Side-chain substitutions in a nanobody designed against YbaB

Target, the nucleoid-associated protein YbaB from Actinomycetes (possibly one domain of it): MTAPQESAEQPAVAPNAARSTRYAAEAALVARNVATIERVQQTLRDLRKKWASIDVHMESAEGDVQLSVNHHGRLMSLSLAPGCTTRYTNEGLEQVISTTLQAAVADAYAEREVIEQHAEEAAREAAKLLDNLQ

Starting nanobody, numbered sequentially along the chain: QVQLVESGGGLVQAGGSLRLSCAASGFIYIILIPWWYRQAPGKEREWVAAISWGSGKTWYADSVKGRFTISRDNAKNTVYLQMNSLKPEDTAVYYCNVLAMTGPGSPGRYWGQGTQVTVSA

The two are predicted to dock like this:
Amino acid sequence: MTAPQESAEQPAVAPNAARSTRYAAEAALVARNVATIERVQQTLRDLRKKWASIDVHMESAEGDVQLSVNHHGRLMSLSLAPGCTTRYTNEGLEQVISTTLQAAVADAYAEREVIEQHAEEAAREAAKLLDNLQ
Amino acid sequence: QVQLVESGGGLVQAGGSLRLSCAASGFIYIILIPWWYRQAPGKEREWVAAISWGSGKTWYADSVKGRFTISRDNAKNTVYLQMNSLKPEDTAVYYCNVLAMTGPGSPGRYWGQGTQVTVSA
């Protein structure tokens, strides 16, 4: 009885050189996508730092009121020029302080909006890239 | 009523420079944030740059960072956009937008009519 004939394994794939080129191209694509994700993540971290460090200084038209607010719109400092109680009535000084504070809070809110819009754009870019990676 | 007038647009070759101006007039109490936006034909409007009038902090879209500079002149109620190293992709109508207060109360947002920038290859 003769031994069974050994069957050669049938190659189901392209030649080794073409397959190696395909793997190299796929590896390069993955590396580029990872680098893009890392870049977007760094952008988002930088934007969060800018958001937390919002510090708005505002001055009244004549320079008699100087104040600052933080990223929550909270008053952090207030300074009045010498002689304000002579130049203003109590009601007048209250109005100048209130108006200067309103402007500072509006500026802080607007700075937050710019940063939030930029972060949303970066997050959308990252989401699209992650969907493509599957 | 606040009015914004843009100027400085035009035709320029790639690699060239233009300086856009946006002059604000009317009854303005406080300027807060001037912005530049742009819109190319068939594309969505995109922001380009912003500056805080009070703090002088600036923000740029990634596509223009390093090439464009936003600035302001408080005495003239004017904001500028210096555009350097211009590319054909920068071709668009450029719009000025300003967040400002015209008196006590909530700020308003005001738009200019736009100025055309065309960058030829």

The site lay along a helical stretch of the target, where small residues such as Ala103, Ala106, Ala110 and Val114 were interspersed with the acidic Asp107, Glu111 and Glu113. All three of the nanobody's binding loops (CDRs) reached it, as did framework Trp47. Every structure and binding effect described here came from a computational model's assessment of the interface, not from measurement.

1. The first design combined L32V in CDR1 with K57E in CDR2. Leu32 had rested against target Ala103 and Ala106, while Lys57 formed a salt bridge with target Glu111. The pair was predicted to diminish binding, and no reliable complex emerged. Valine has less reach and glutamate could repel Glu111, so either might have been responsible.

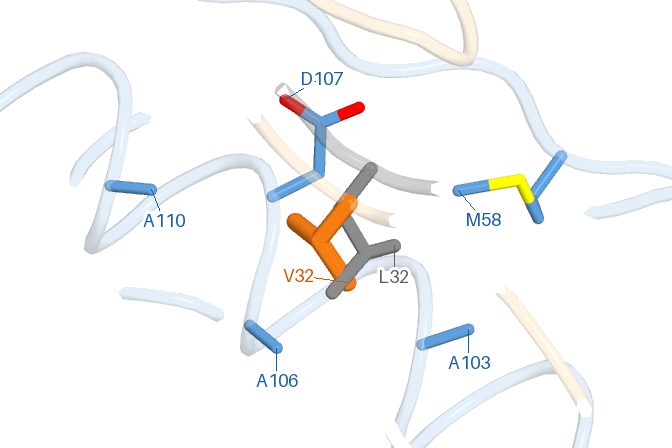
L32V near target Ala103 and Ala106, with the old side chain gray, the new one orange and target residues blue. Only one of the repeated predictions is pictured each time, with dashes for its possible hydrogen bonds; the text counts only contacts that most of the models share.

2. Y29S and K57Y replaced a CDR1 tyrosine lying against target Thr99 and the lysine paired with target Glu111. Predicted affinity fell, and the nanobody's placement became uncertain. Both designs so far had given up the salt bridge, suggesting that it mattered, though neither isolated it.

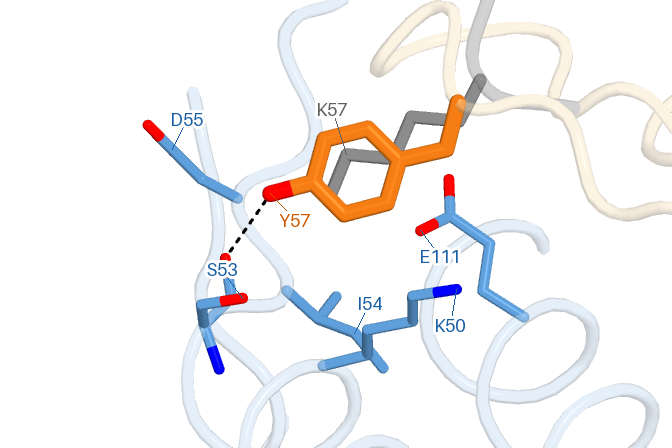
K57Y with target Lys50, Asp55 and Glu111.

3. M101L altered a CDR3 methionine that contacted target Ala103. The predicted effect was negative, with no dependable binding geometry. Leucine is also hydrophobic, but its branched shape may have fitted less well than the flexible methionine.

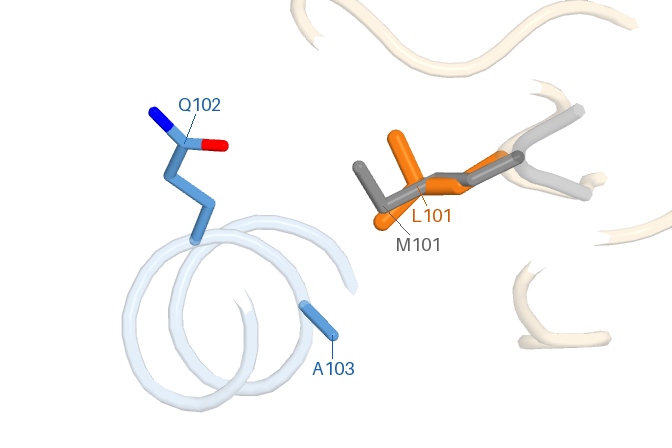
M101L, laid onto the earlier design's pose, beside target Gln102 and Ala103.

4. L32K was paired with S52A in CDR2. Leu32 had covered target Ala103 and Ala106, and Ser52 had hydrogen-bonded to target Asp107 and Glu111. This combination was predicted to be deleterious and could not be placed with confidence. Plausible causes were a charge against nonpolar surface and the loss of serine's hydroxyl.

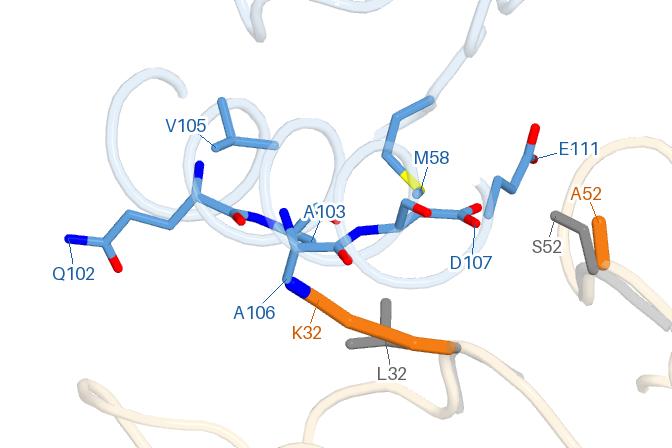
L32K and S52A, laid onto the earlier design's pose, near target Ala103, Ala106, Asp107 and Glu111.

5. I33Y in CDR1 and P107Y in CDR3 changed residues touching target Ala110 and Ala106, respectively. Together they were predicted to boost binding, and this design became the current lead. Tyr33 spread across target Asp107, Ala110 and Glu111, while Tyr107 kept the Ala106 contact. Nanobody Trp59 also reached target Lys50. Broader aromatic coverage may have outweighed the loss of Ile30's contact with target Ala103 and of hydrogen bonds from Trp47 to target Glu121 and Ser52 to target Asp107.

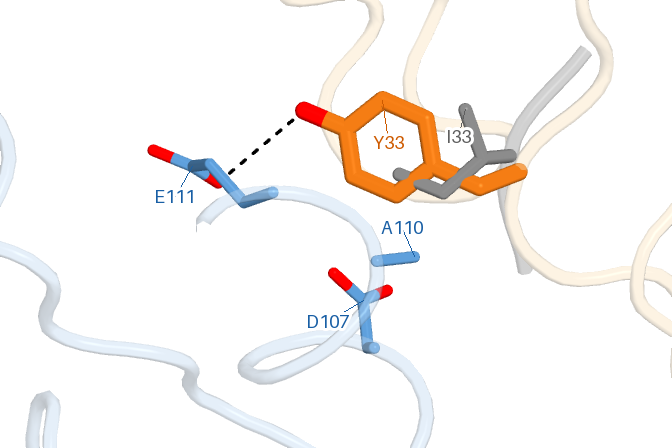
I33Y with target Asp107, Ala110 and Glu111.

6. L32N, made alone in the current lead, replaced the leucine against target Ala103. Predicted affinity fell sharply, leaving no credible complex. Asparagine is similar in size but polar, so this spot probably favored a hydrophobic partner.

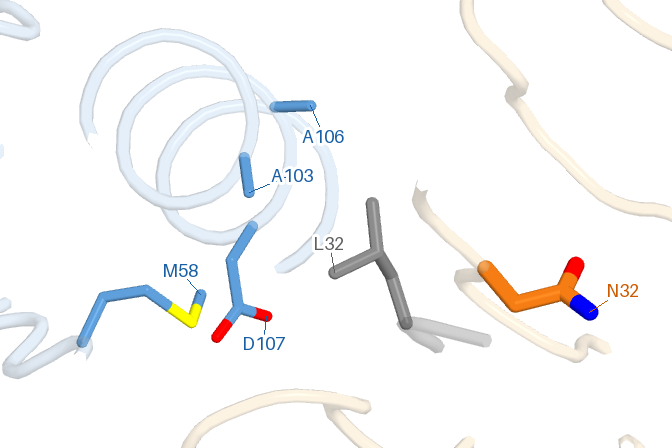
L32N near target Ala103, Ala106 and Asp107.

7. Y33N came with P104Y in CDR3. Tyr33 had spanned target Asp107, Ala110 and Glu111, whereas Pro104 only grazed target Gln95, Thr99 and Gln102. The design was predicted to be highly damaging, and its orientation was unresolved. Losing the broad ring was a likely cause, although removing proline could also have reshaped CDR3.

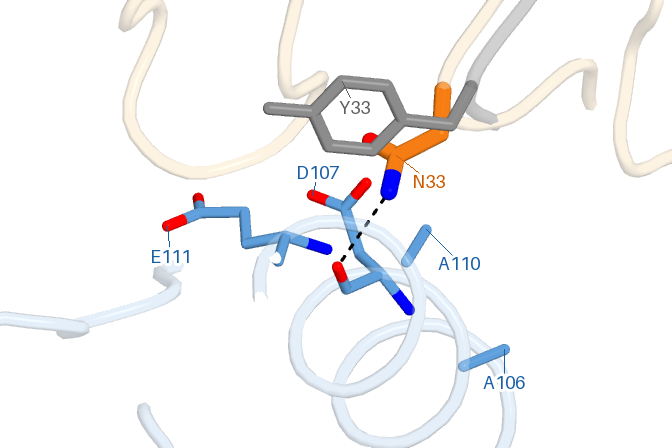
Y33N with target Asp107, Ala110 and Glu111.

8. M101R substituted the methionine that now touched target Thr99 and Ala103. The predicted effect was strongly negative, with no trustworthy placement. Together with the leucine result, this suggested a preference for a flexible, unbranched and uncharged side chain.

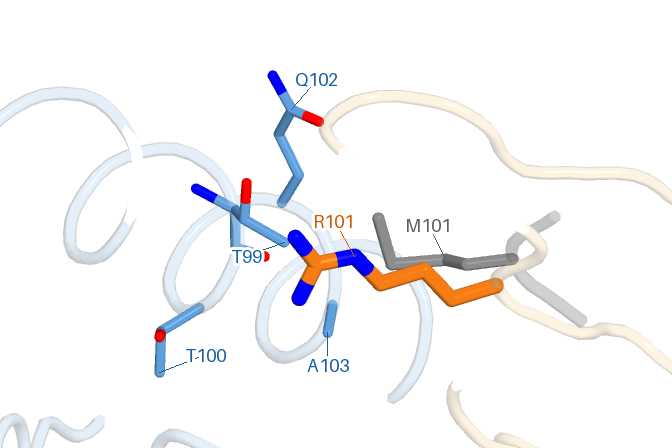
M101R, laid onto the earlier design's pose, near target Thr99, Gln102 and Ala103.

9. Y33D and G105D replaced the ring over target Asp107, Ala110 and Glu111 and a CDR3 glycine whose backbone hydrogen-bonded to target Gln102. They were predicted to diminish binding greatly, and the model settled on no clear arrangement. Asp33 would have faced two acidic residues, while Asp105 may have strained a turn suited to glycine.

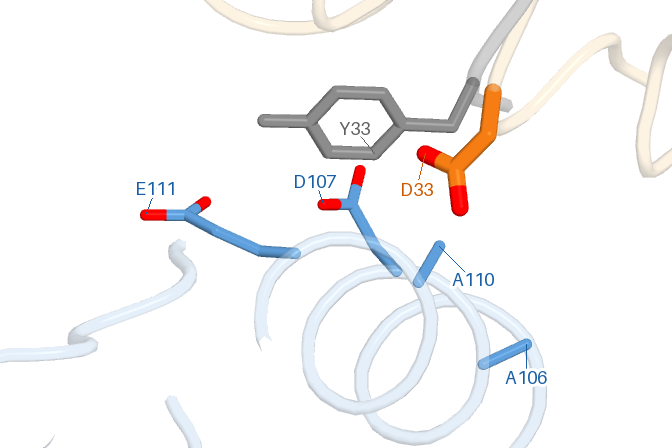
Y33D, laid onto the earlier design's pose, near target Asp107, Ala110 and Glu111.

10. A50S and S52I changed CDR2 residues that lightly brushed target Val114 and Asp107, respectively. Predicted affinity dropped steeply, and the docking was unreliable. The pair may have mismatched both spots, setting a hydroxyl by a nonpolar valine and a bulky hydrocarbon by a carboxylate.

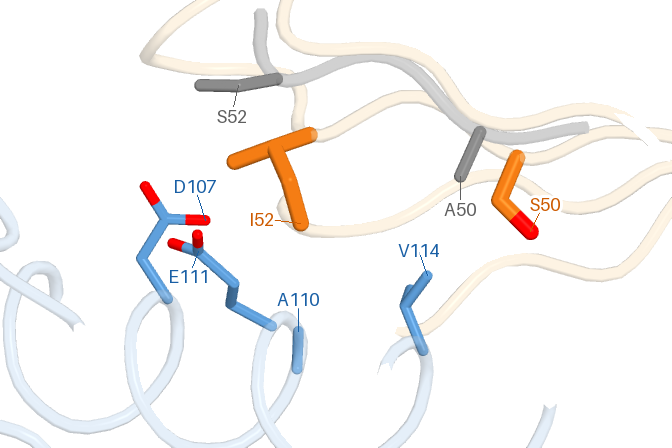
A50S and S52I with target Asp107, Ala110, Glu111 and Val114.

11. S52N and G54Q also lay in CDR2, where Ser52 only skimmed target Asp107 and Gly54 had no consistent contact. The pair was predicted to be beneficial and was carried into the current lead. Asn52 hydrogen-bonded to Asp107, and Gln54 reached Met58 on a target strand. The longer side chains probably closed gaps, but their contributions could not be separated.

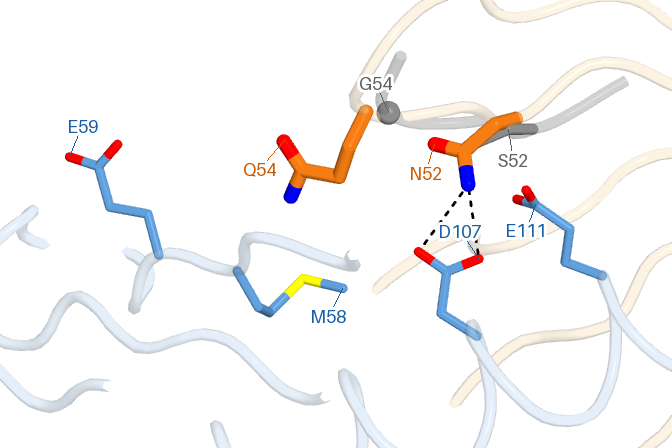
S52N and G54Q with target Met58, Asp107 and Glu111.

12. Y29F and Y33R altered two CDR1 tyrosines. Tyr29 had touched target Thr99, and Tyr33 had covered target Asp107, Ala110 and Glu111, now with a hydrogen bond to Glu111. The design was predicted to be severely deleterious and gave no convincing complex. Although arginine complements acidic residues, it may have been a poor replacement for a flat ring over Ala110.

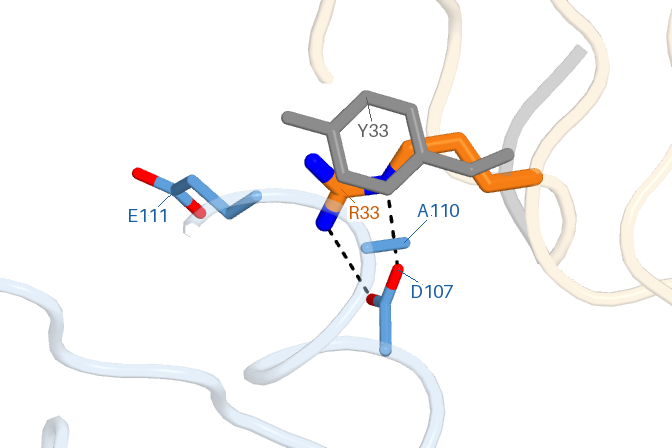
Y33R with target Asp107, Ala110 and Glu111.

13. P34A replaced a CDR1 proline with no persistent target contact. Predicted affinity rose, and the substitution joined the current lead. Ala34 made no steady contact either, but nanobody Tyr33 gained target Val114, Trp35 traded target Glu113 for Ala110, and framework Asp62 hydrogen-bonded to target His118. Tyr33 lost its hydrogen bond to Glu111. Releasing proline's backbone constraint may have let the neighboring rings settle better.

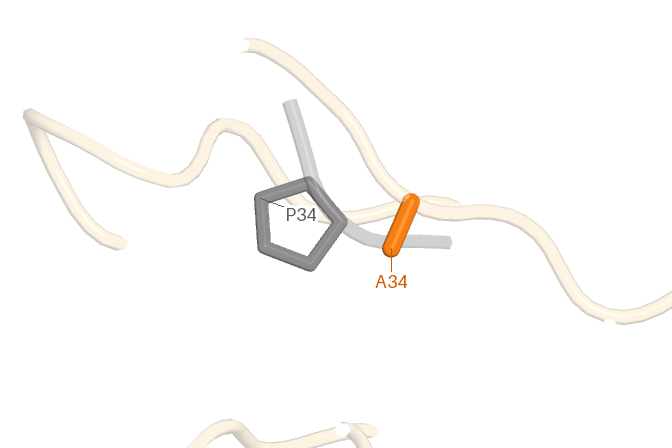
P34A, with no target residue close enough to be drawn.

14. L32N and M101L together changed two residues resting on target Ala103. The predicted effect was markedly negative. Asn32 hydrogen-bonded to the Ala103 backbone and nanobody Tyr107 reached target Gln102, but Leu101 made no steady contact and Asp62 lost its bond to target His118. The new hydrogen bond apparently could not replace the hydrophobic cover.

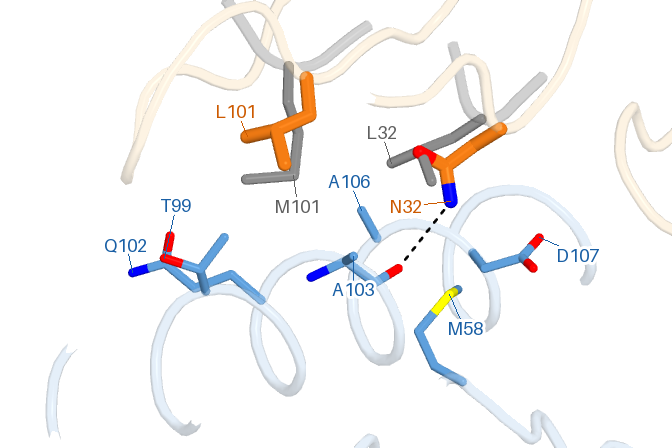
L32N and M101L around target Thr99, Ala103 and Ala106.

15. I30G accompanied L32N in CDR1, where Ile30 had no stable contact and Leu32 touched target Ala103. This design was predicted to diminish binding. Gly30 remained out of contact, and Asn32 only grazed target Ala103, Ala106 and Asp107. Nanobody Tyr107 took up contact with Ala103 as Met101 lost it, and Gly105 lost its bond to target Gln102. Poorer nonpolar packing was again a likely explanation.

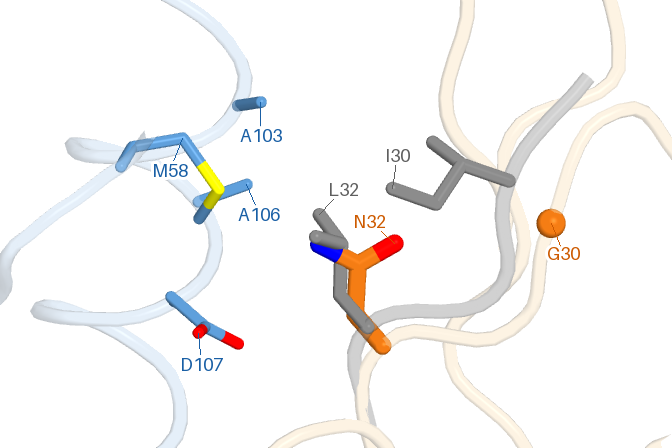
I30G and L32N near target Ala103, Ala106 and Asp107.

16. Y29F and N52S changed a tyrosine now just brushing target Thr99 and the asparagine bonded to target Asp107. The pair was predicted to be neutral, so the current lead stayed. Phe29 lay against Thr99, Ser52 kept the hydrogen bond, and Gln54 contacted target Met58. Either small polar residue seemed adequate at position 52, and the tolerance of Phe29 pointed to Y33R as the main problem in design 12.

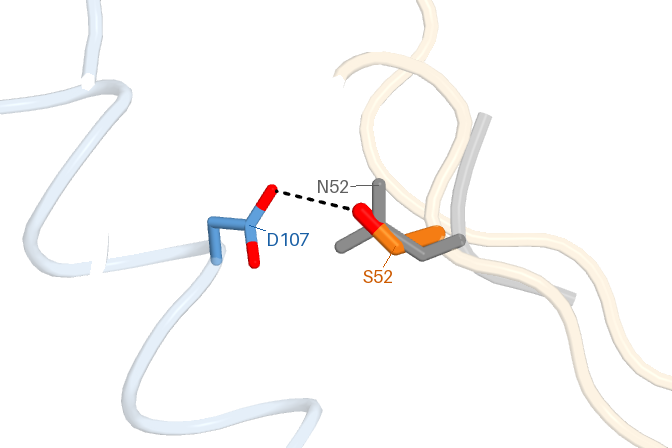
N52S beside target Asp107.

17. Y33N was combined with P104L. Tyr33 had covered target Asp107, Ala110, Glu111 and Val114, and Pro104 had touched target Gln95. Predicted affinity fell heavily, with no well-defined complex. Every replacement of Tyr33 had now fared badly, implicating its ring, although each came with a second substitution.

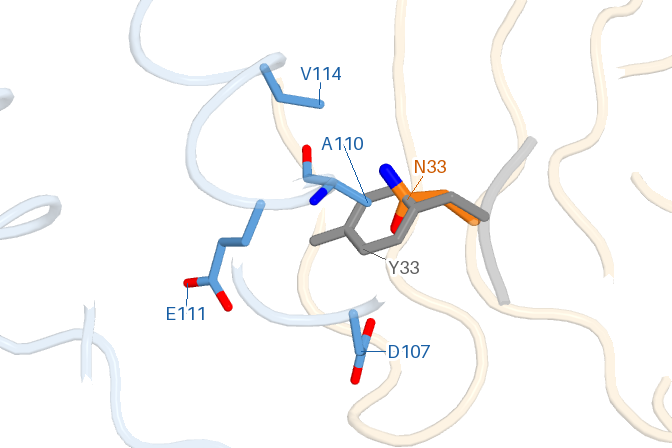
Y33N with target Asp107, Ala110, Glu111 and Val114.

18. W35K and Y107R replaced aromatics in CDR1 and CDR3. Trp35 had lain on target Ala110 and Val114 and hydrogen-bonded to target Gln117, while Tyr107 covered target Ala106. The pair was predicted to be very damaging. Lys35 kept the Gln117 bond and formed a salt bridge with target Glu113, but Arg107 scarcely reached Ala106, and Tyr33 lost contact with target Asp107. The salt bridge and a few packing gains elsewhere presumably could not offset the loss of two rings.

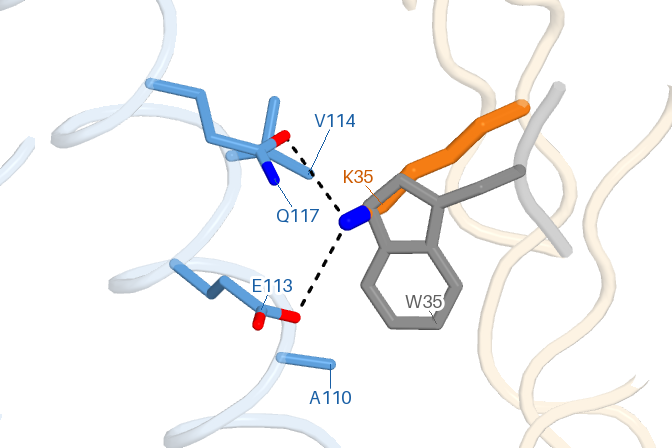
W35K with target Ala110, Glu113, Val114 and Gln117.

Design 13 was the best overall, with a confidently modelled interface and predicted binding far better than at the start. It carried I33Y, P34A, S52N, G54Q and P107Y.

Final nanobody: QVQLVESGGGLVQAGGSLRLSCAASGFIYIILYAWWYRQAPGKEREWVAAINWQSGKTWYADSVKGRFTISRDNAKNTVYLQMNSLKPEDTAVYYCNVLAMTGPGSYGRYWGQGTQVTVSA

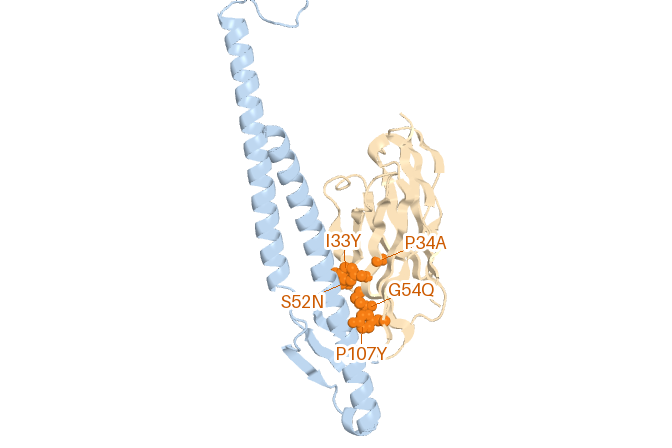
The final complex, with the target pale blue, the nanobody pale orange and side chains that differ from the start as orange spheres.

The predictions favored hydrophobic and aromatic cover for the target's small nonpolar residues. Nanobody Leu32 and Met101 covered Ala103, Leu99 and Tyr107 covered Ala106, and Tyr33 and Trp35 covered Ala110 and Val114, with Trp59 also on Val114. Alanine was preferred to proline between Tyr33 and Trp35.

Around this core, the favored designs kept polar partners: nanobody Lys57 for target Glu111, Arg109 for Glu113, and asparagine or serine at position 52 for Asp107. Nanobody Trp35, Tyr37 and Trp47 hydrogen-bonded to target Gln117, and the Gly105 backbone to target Gln102.

The predictions argued against asparagine at position 32 and leucine or arginine at 101. Less directly, since those substitutions came in pairs, they disfavored removing Lys57, putting isoleucine at 52, or trading the rings at 33, 35 and 107 for polar or charged side chains, even on this acidic helix.